# A nanobody against a bacterial DUF4325 protein

Our site centred on an arginine, set in a loop between a helix and a strand of a bacterial DUF4325 domain-containing protein. Every structure and binding effect here was computed, and none was measured.

The target's sequence was: MKFHVTIDVAADTGTRMDAEAGGPGPFIGHIVQRFRPAAFYVALDRRTMFLVIDFQGENEMGEFMAYISSRFDTYPVMTAVSDGAGFAAIAAHIRATVPGAP

The starting nanobody, numbered sequentially rather than by an antibody scheme, was: DVQLVESGGGLVQPGGSLRLSCAASGDTSSIYDTGWYRQAPGKQRELVATINKDGIIIYADSVKGRFTISRDNAKNTVYLQMNSLRPEDTAVYYCNALVQLSLVLFRNYWGQGTLVTVSS

That arginine, the target's Arg36, met the binder's Asp33, Tyr37, Asn96, Leu98 and Asn108. The binder's CDR2 lay against the helix at Gln33 and Arg34, while its CDR3 followed the strand from Ala38 to Tyr41. Each round changed the parent, meaning the best design up to that point.

## CDR3 and the target's strand

Consider first Val104Thr, in CDR3. Relative to the parent, predicted affinity was essentially unchanged. Like valine, threonine made a backbone hydrogen bond with the target's Phe40 and rested against Phe40 and Tyr41. Its hydroxyl added a hydrogen bond to Tyr41, perhaps only repaying the cost of leaving water. The parent stayed.

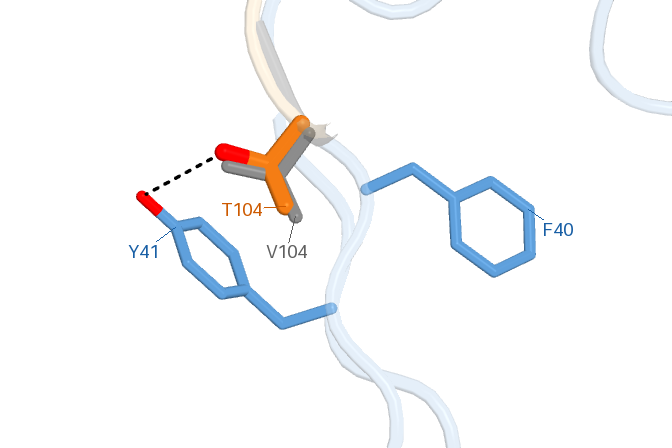
Val104Thr beside the target's Phe40 and Tyr41, with the old side chain gray, the new one orange and target residues blue. The close-ups each come from a single predicted structure, whose polar contacts are dashed; the text goes by what most predictions agree on, which may be fewer bonds.

Given Ile58Thr, Leu98Tyr and Val104Thr together, the variant was expected to fall far short of the parent. It had no reliable pose. The binder's Ile58 had lain against the target's Gln33 and Arg34, and Leu98 against Arg36. Since Val104Thr alone was tolerated, suspicion fell on the other two.

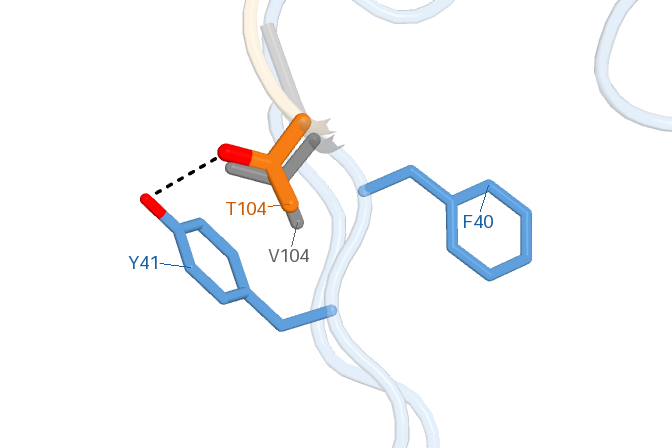
Val104Thr with the target's Phe40 and Tyr41.

Phe106Leu, also in CDR3, rendered the binder less potent in the prediction. Phenylalanine had covered the target's Val32, Pro37 and Ala38. Leucine kept the backbone bond with Ala38 but nestled only against Pro37, and the binder's Val104 lost its side-chain contact with Phe40. This nonpolar patch apparently suited the broader ring.

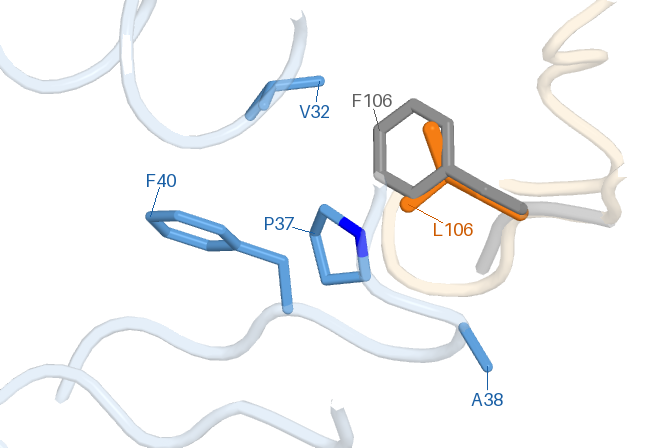
Phe106Leu with the target's Val32, Pro37, Ala38 and Phe40.

## The arginine loop and the helix

Now consider Asp33Leu, Asn52Gln and Leu98Gln. Modelled affinity dropped sharply, and the binder could not be placed with confidence. This set removed a salt bridge to the target's Arg36, lengthened a hydrogen-bond partner of its Gln33, and made a nonpolar neighbour of Arg36 polar. The round could not apportion the blame.

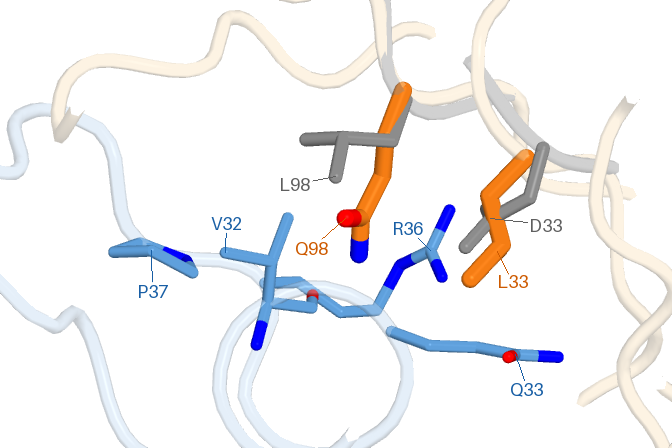
Leu98Gln and Asp33Leu, laid onto the parent's pose, with the target's Val32, Gln33, Arg36 and Pro37.

Given Asn108Tyr in CDR3, binding was expected to be much weaker, with no dependable pose. Asparagine had hydrogen-bonded to both the backbone and side chain of the target's Arg36. A bulky ring probably could not reproduce that amide's geometry.

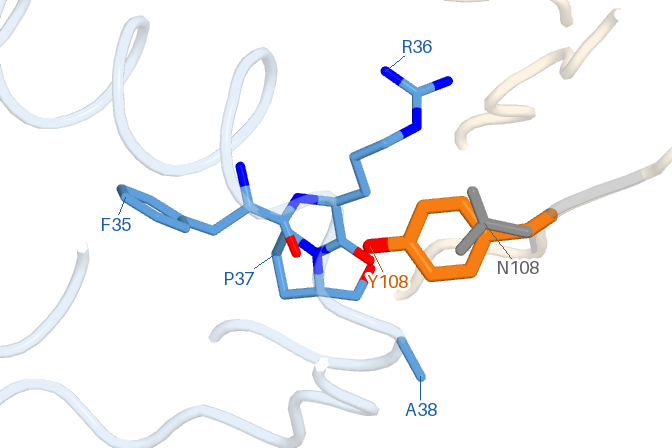
Asn108Tyr, laid onto the parent's pose, with the target's Phe35, Arg36, Pro37 and Ala38.

Ile57Lys, Ile58Thr and Leu98Phe rendered the binder far less potent as modelled, again without a settled pose. The binder's Ile57 had only grazed the target's Gln33. As in round two, Ile58 had shrunk and Leu98 had become aromatic, so lost helix contact and crowding at Arg36 were both plausible causes.

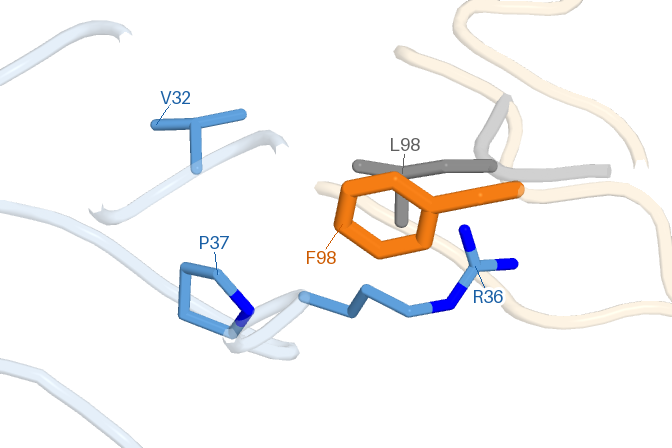
Leu98Phe with the target's Val32, Arg36 and Pro37.

Consider Asn52Gln alone, in CDR2. Predicted affinity fell steeply, and no trustworthy pose emerged. Asparagine had sat against the target's Gln33 and hydrogen-bonded to it. Glutamine offered the same amide one carbon farther out, which suggested that reach was critical. This substitution could by itself have accounted for round four.

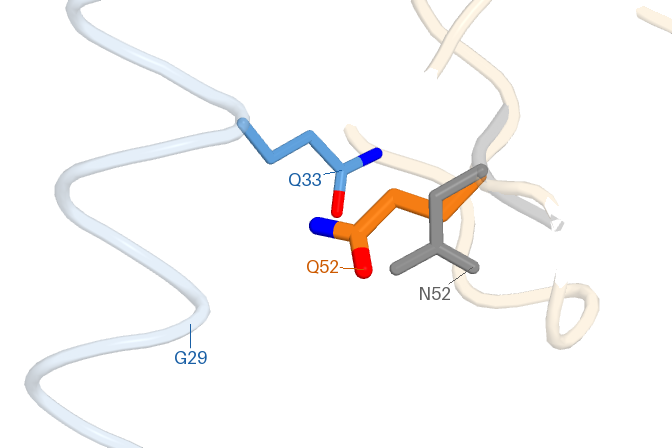
Asn52Gln, laid onto the parent's pose, with the target's Gly29 and Gln33.

Given Asn108Gln, the variant was expected to surpass the parent. Glutamine kept the hydrogen bond to the backbone of the target's Arg36 and traded the side-chain bond for close packing, while the binder's Phe106 lost its side-chain contact with Ala38. The longer, flexible amide seemingly fitted along the arginine where tyrosine had not. This became the parent.

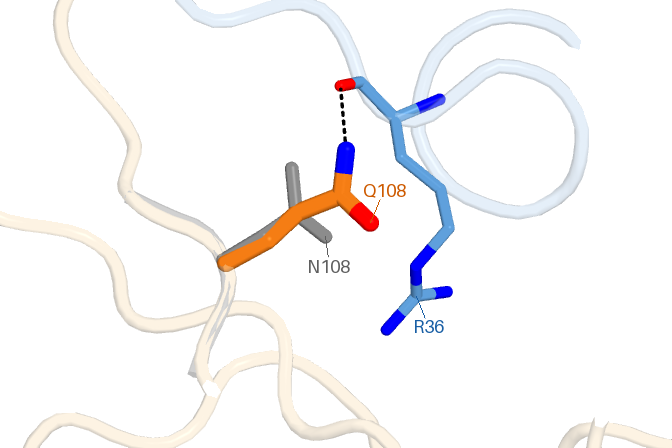
Asn108Gln with the target's Arg36.

Asn96Gln, in CDR3, rendered the binder less potent by prediction. Glutamine retained the hydrogen bond to the target's Arg36 and also pressed against it, as the binder's Asp33 now did too. But Gln108 lost its packing there. Perhaps the longer side chains competed for the same arginine.

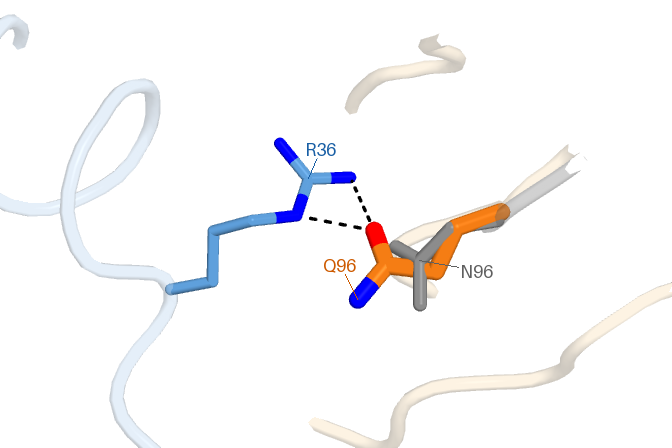
Asn96Gln with the target's Arg36.

## CDR1 and its neighbours

Consider Asp33Ser in CDR1, with Leu103Gly and Val104Ser in CDR3. Predicted affinity rose. The binder's residue 33 gave up its salt bridge to Arg36 and merely brushed the target's Gln33. Ser104 kept the backbone bond with Phe40 but leaned only on Tyr41, and residue 103 had no lasting target contact before or after.

Elsewhere, the binder's Tyr37 gained a hydrogen bond to Arg36 as Asn96 lost its own. Its Tyr32 reached the target's Gln33, and Thr50 now bonded to that glutamine through its backbone. Smaller side chains may have let the interface resettle, though no single substitution could be credited. All three were carried forward.

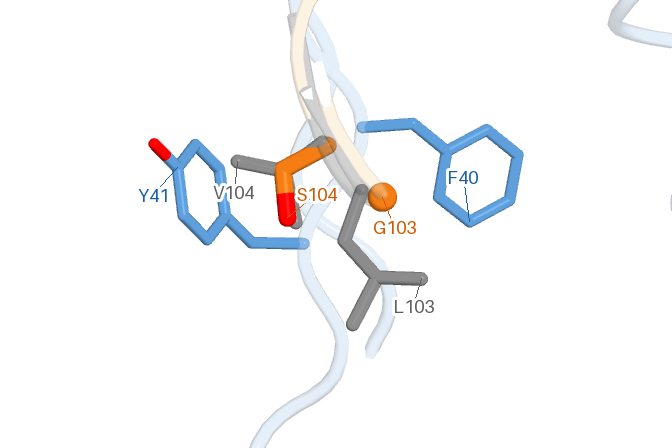
Val104Ser and Leu103Gly with the target's Phe40 and Tyr41.

Given Ser33Gln, the binder was expected to fall well below its new parent, and its placement became uncertain. Serine had hardly touched the target, so lost contacts explained little. More likely, glutamine was too long for a space that had accepted aspartate and serine.

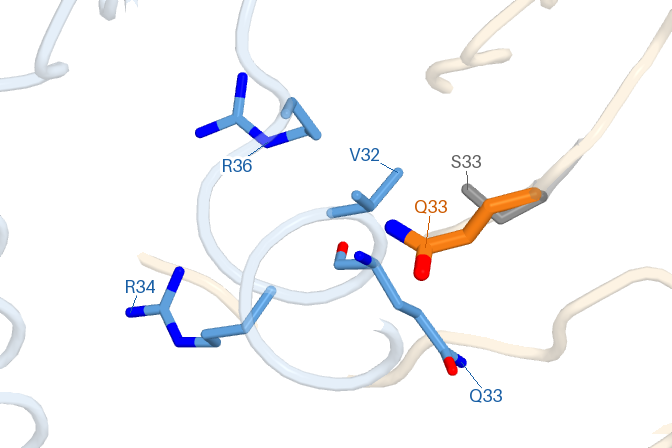
Ser33Gln, laid onto the parent's pose, with the target's Val32, Gln33, Arg34 and Arg36.

Ser33Gly left the binder about as potent in the model. The faint contact with the target's Gln33 disappeared, suggesting that the serine hydroxyl contributed little. The parent kept Ser33.

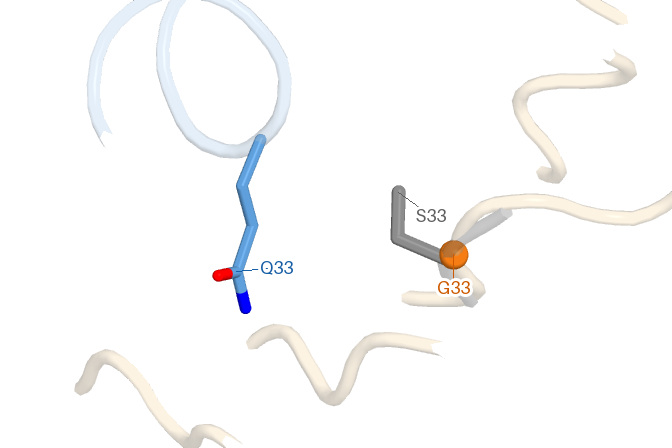
Ser33Gly with the target's Gln33.

Consider Tyr32Thr, Ser33Asn and Phe106Ile. Computed affinity was greatly lowered, with no credible pose. The binder's Tyr32 and Phe106 had both touched the target's Val32, so losing both rings may have uncovered it, although the larger residue 33 could also have contributed.

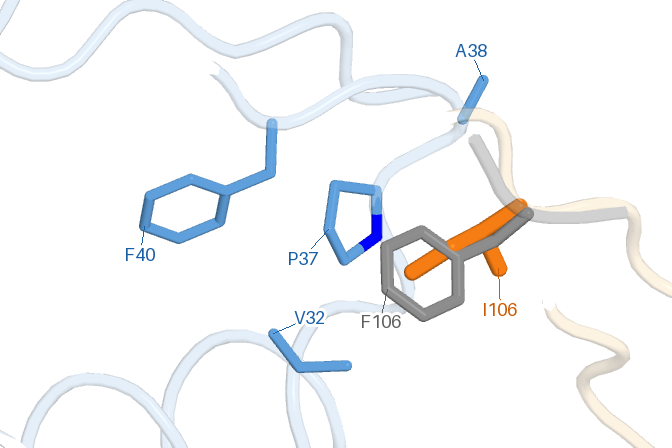
Phe106Ile, laid onto the parent's pose, with the target's Val32, Pro37, Ala38 and Phe40.

Given Tyr32Asp, Thr50Leu and Leu98Asp, the variant was expected to bind far more weakly, and it lacked a convincing pose. The binder's Tyr32 and Leu98 had both lain against the target's nonpolar Val32, an unpromising neighbour for carboxylates. Leucine at position 50 also added bulk against the target's Gln33. Any of these might have mattered.

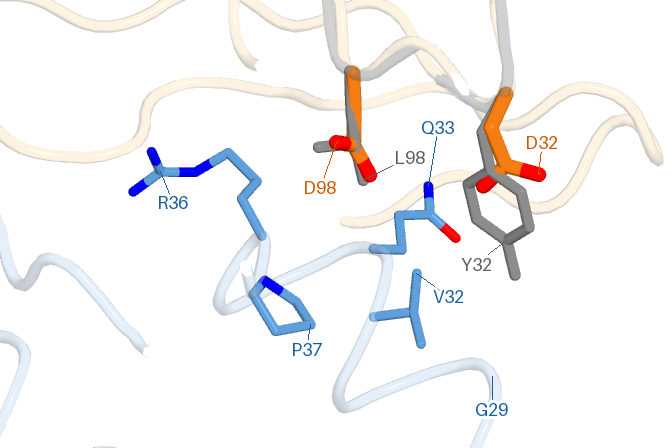
Leu98Asp and Tyr32Asp, laid onto the parent's pose, with the target's Gly29, Val32, Gln33, Arg36 and Pro37.

## CDR2 and CDR3

Ile57Tyr, in CDR2, rendered the binder neither appreciably more nor less potent in the prediction. Both side chains only skimmed the target's Gln33, consistent with a position at the rim. The parent was retained.

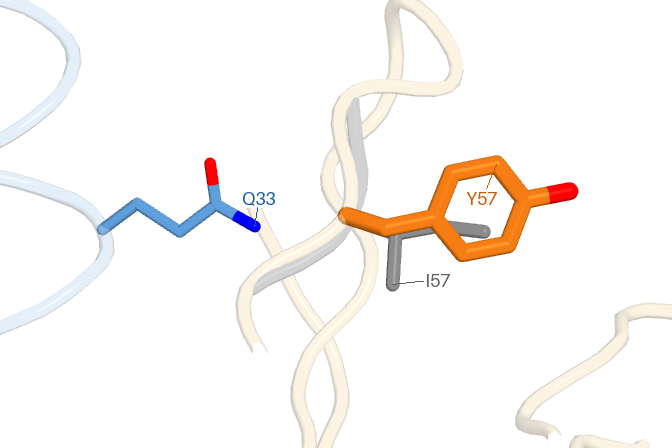
Ile57Tyr with the target's Gln33.

Consider Thr50His, Asn96Asp and Phe106Met. Predicted affinity was much reduced, and the pose was unresolved. The set put a ring where threonine had fitted against the target's Gln33, added a charge near Arg36, and removed the ring over Val32 and Pro37. Their effects could not be separated.

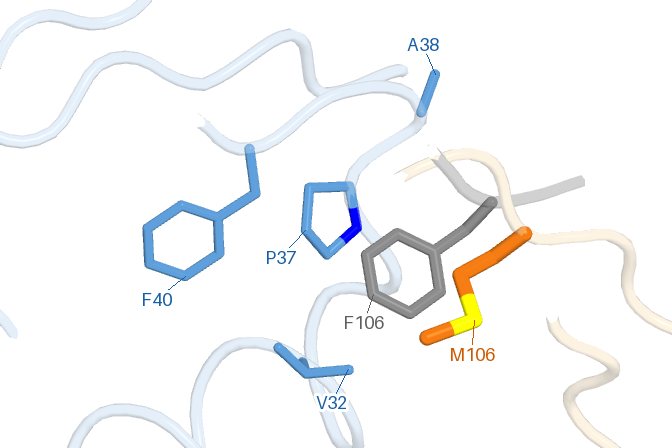
Phe106Met with the target's Val32, Pro37, Ala38 and Phe40.

Given Ile51Asn, Leu98Glu and Leu105Gly, the variant was expected to trail the parent badly, with no secure pose. The binder's Ile51 had scarcely met the target, but Leu98 had touched its Val32 and Arg36, and Leu105 its Ala39. Any attraction between glutamate and arginine apparently failed to offset the loss of these nonpolar side chains.

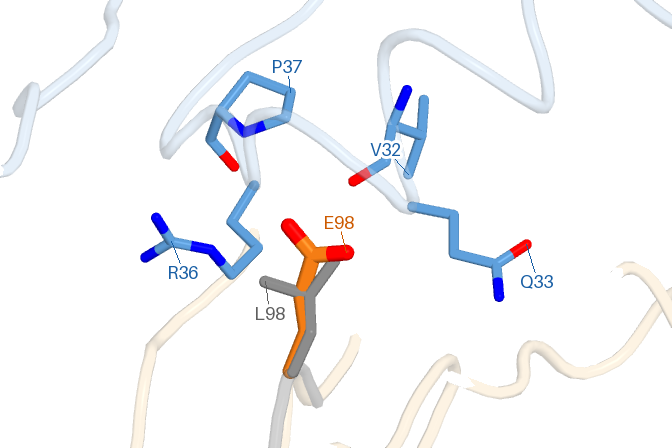
Leu98Glu, laid onto the parent's pose, with the target's Val32, Gln33, Arg36 and Pro37.

## The whole interface

The best design came from round ten and carried Asp33Ser, Leu103Gly, Val104Ser and Asn108Gln: DVQLVESGGGLVQPGGSLRLSCAASGDTSSIYSTGWYRQAPGKQRELVATINKDGIIIYADSVKGRFTISRDNAKNTVYLQMNSLRPEDTAVYYCNALVQLSGSLFRQYWGQGTLVTVSS

It was predicted to bind far better than the start, although its modelled interface was only moderately certain.

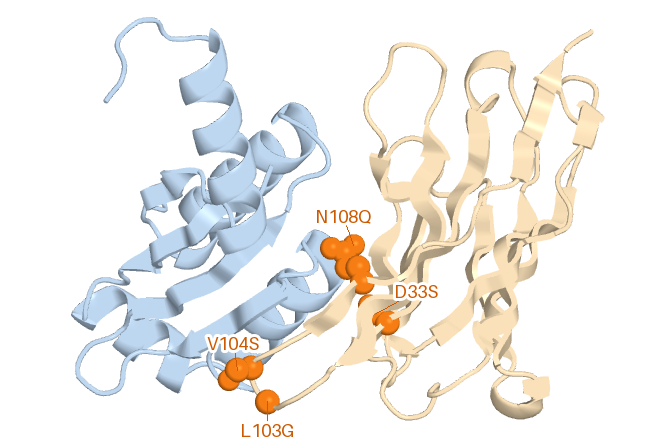
The final complex, with the target pale blue, the binder pale orange and side chains that differ from the start as orange spheres.

So what did this target want? At its Arg36, the predictions favoured neutral partners: the binder's Tyr37, Leu98 and Gln108, the last finally hydrogen-bonding to both backbone and side chain. The salt bridge was dispensable, and a short residue suited binder position 33. At the target's Gln33, they favoured the short amide of Asn52, with Thr50 and Ile58 alongside. Over its Val32 and Pro37, they favoured the ring of Phe106, with the binder's Tyr32 nearby.

Along the strand, binder positions 104 and 106 supplied backbone bonds, and 104 accepted small polar side chains. The framework's Gln44, Arg45 and Trp110 contacted the target from Gln56 to Asn59, but were never varied.

The predictions argued against glutamine at binder positions 33, 52 and 96, tyrosine at 108 and leucine at 106. They also urged caution with Tyr32, Thr50, Ile58 and Leu98, although those were only ever replaced in combination with other substitutions.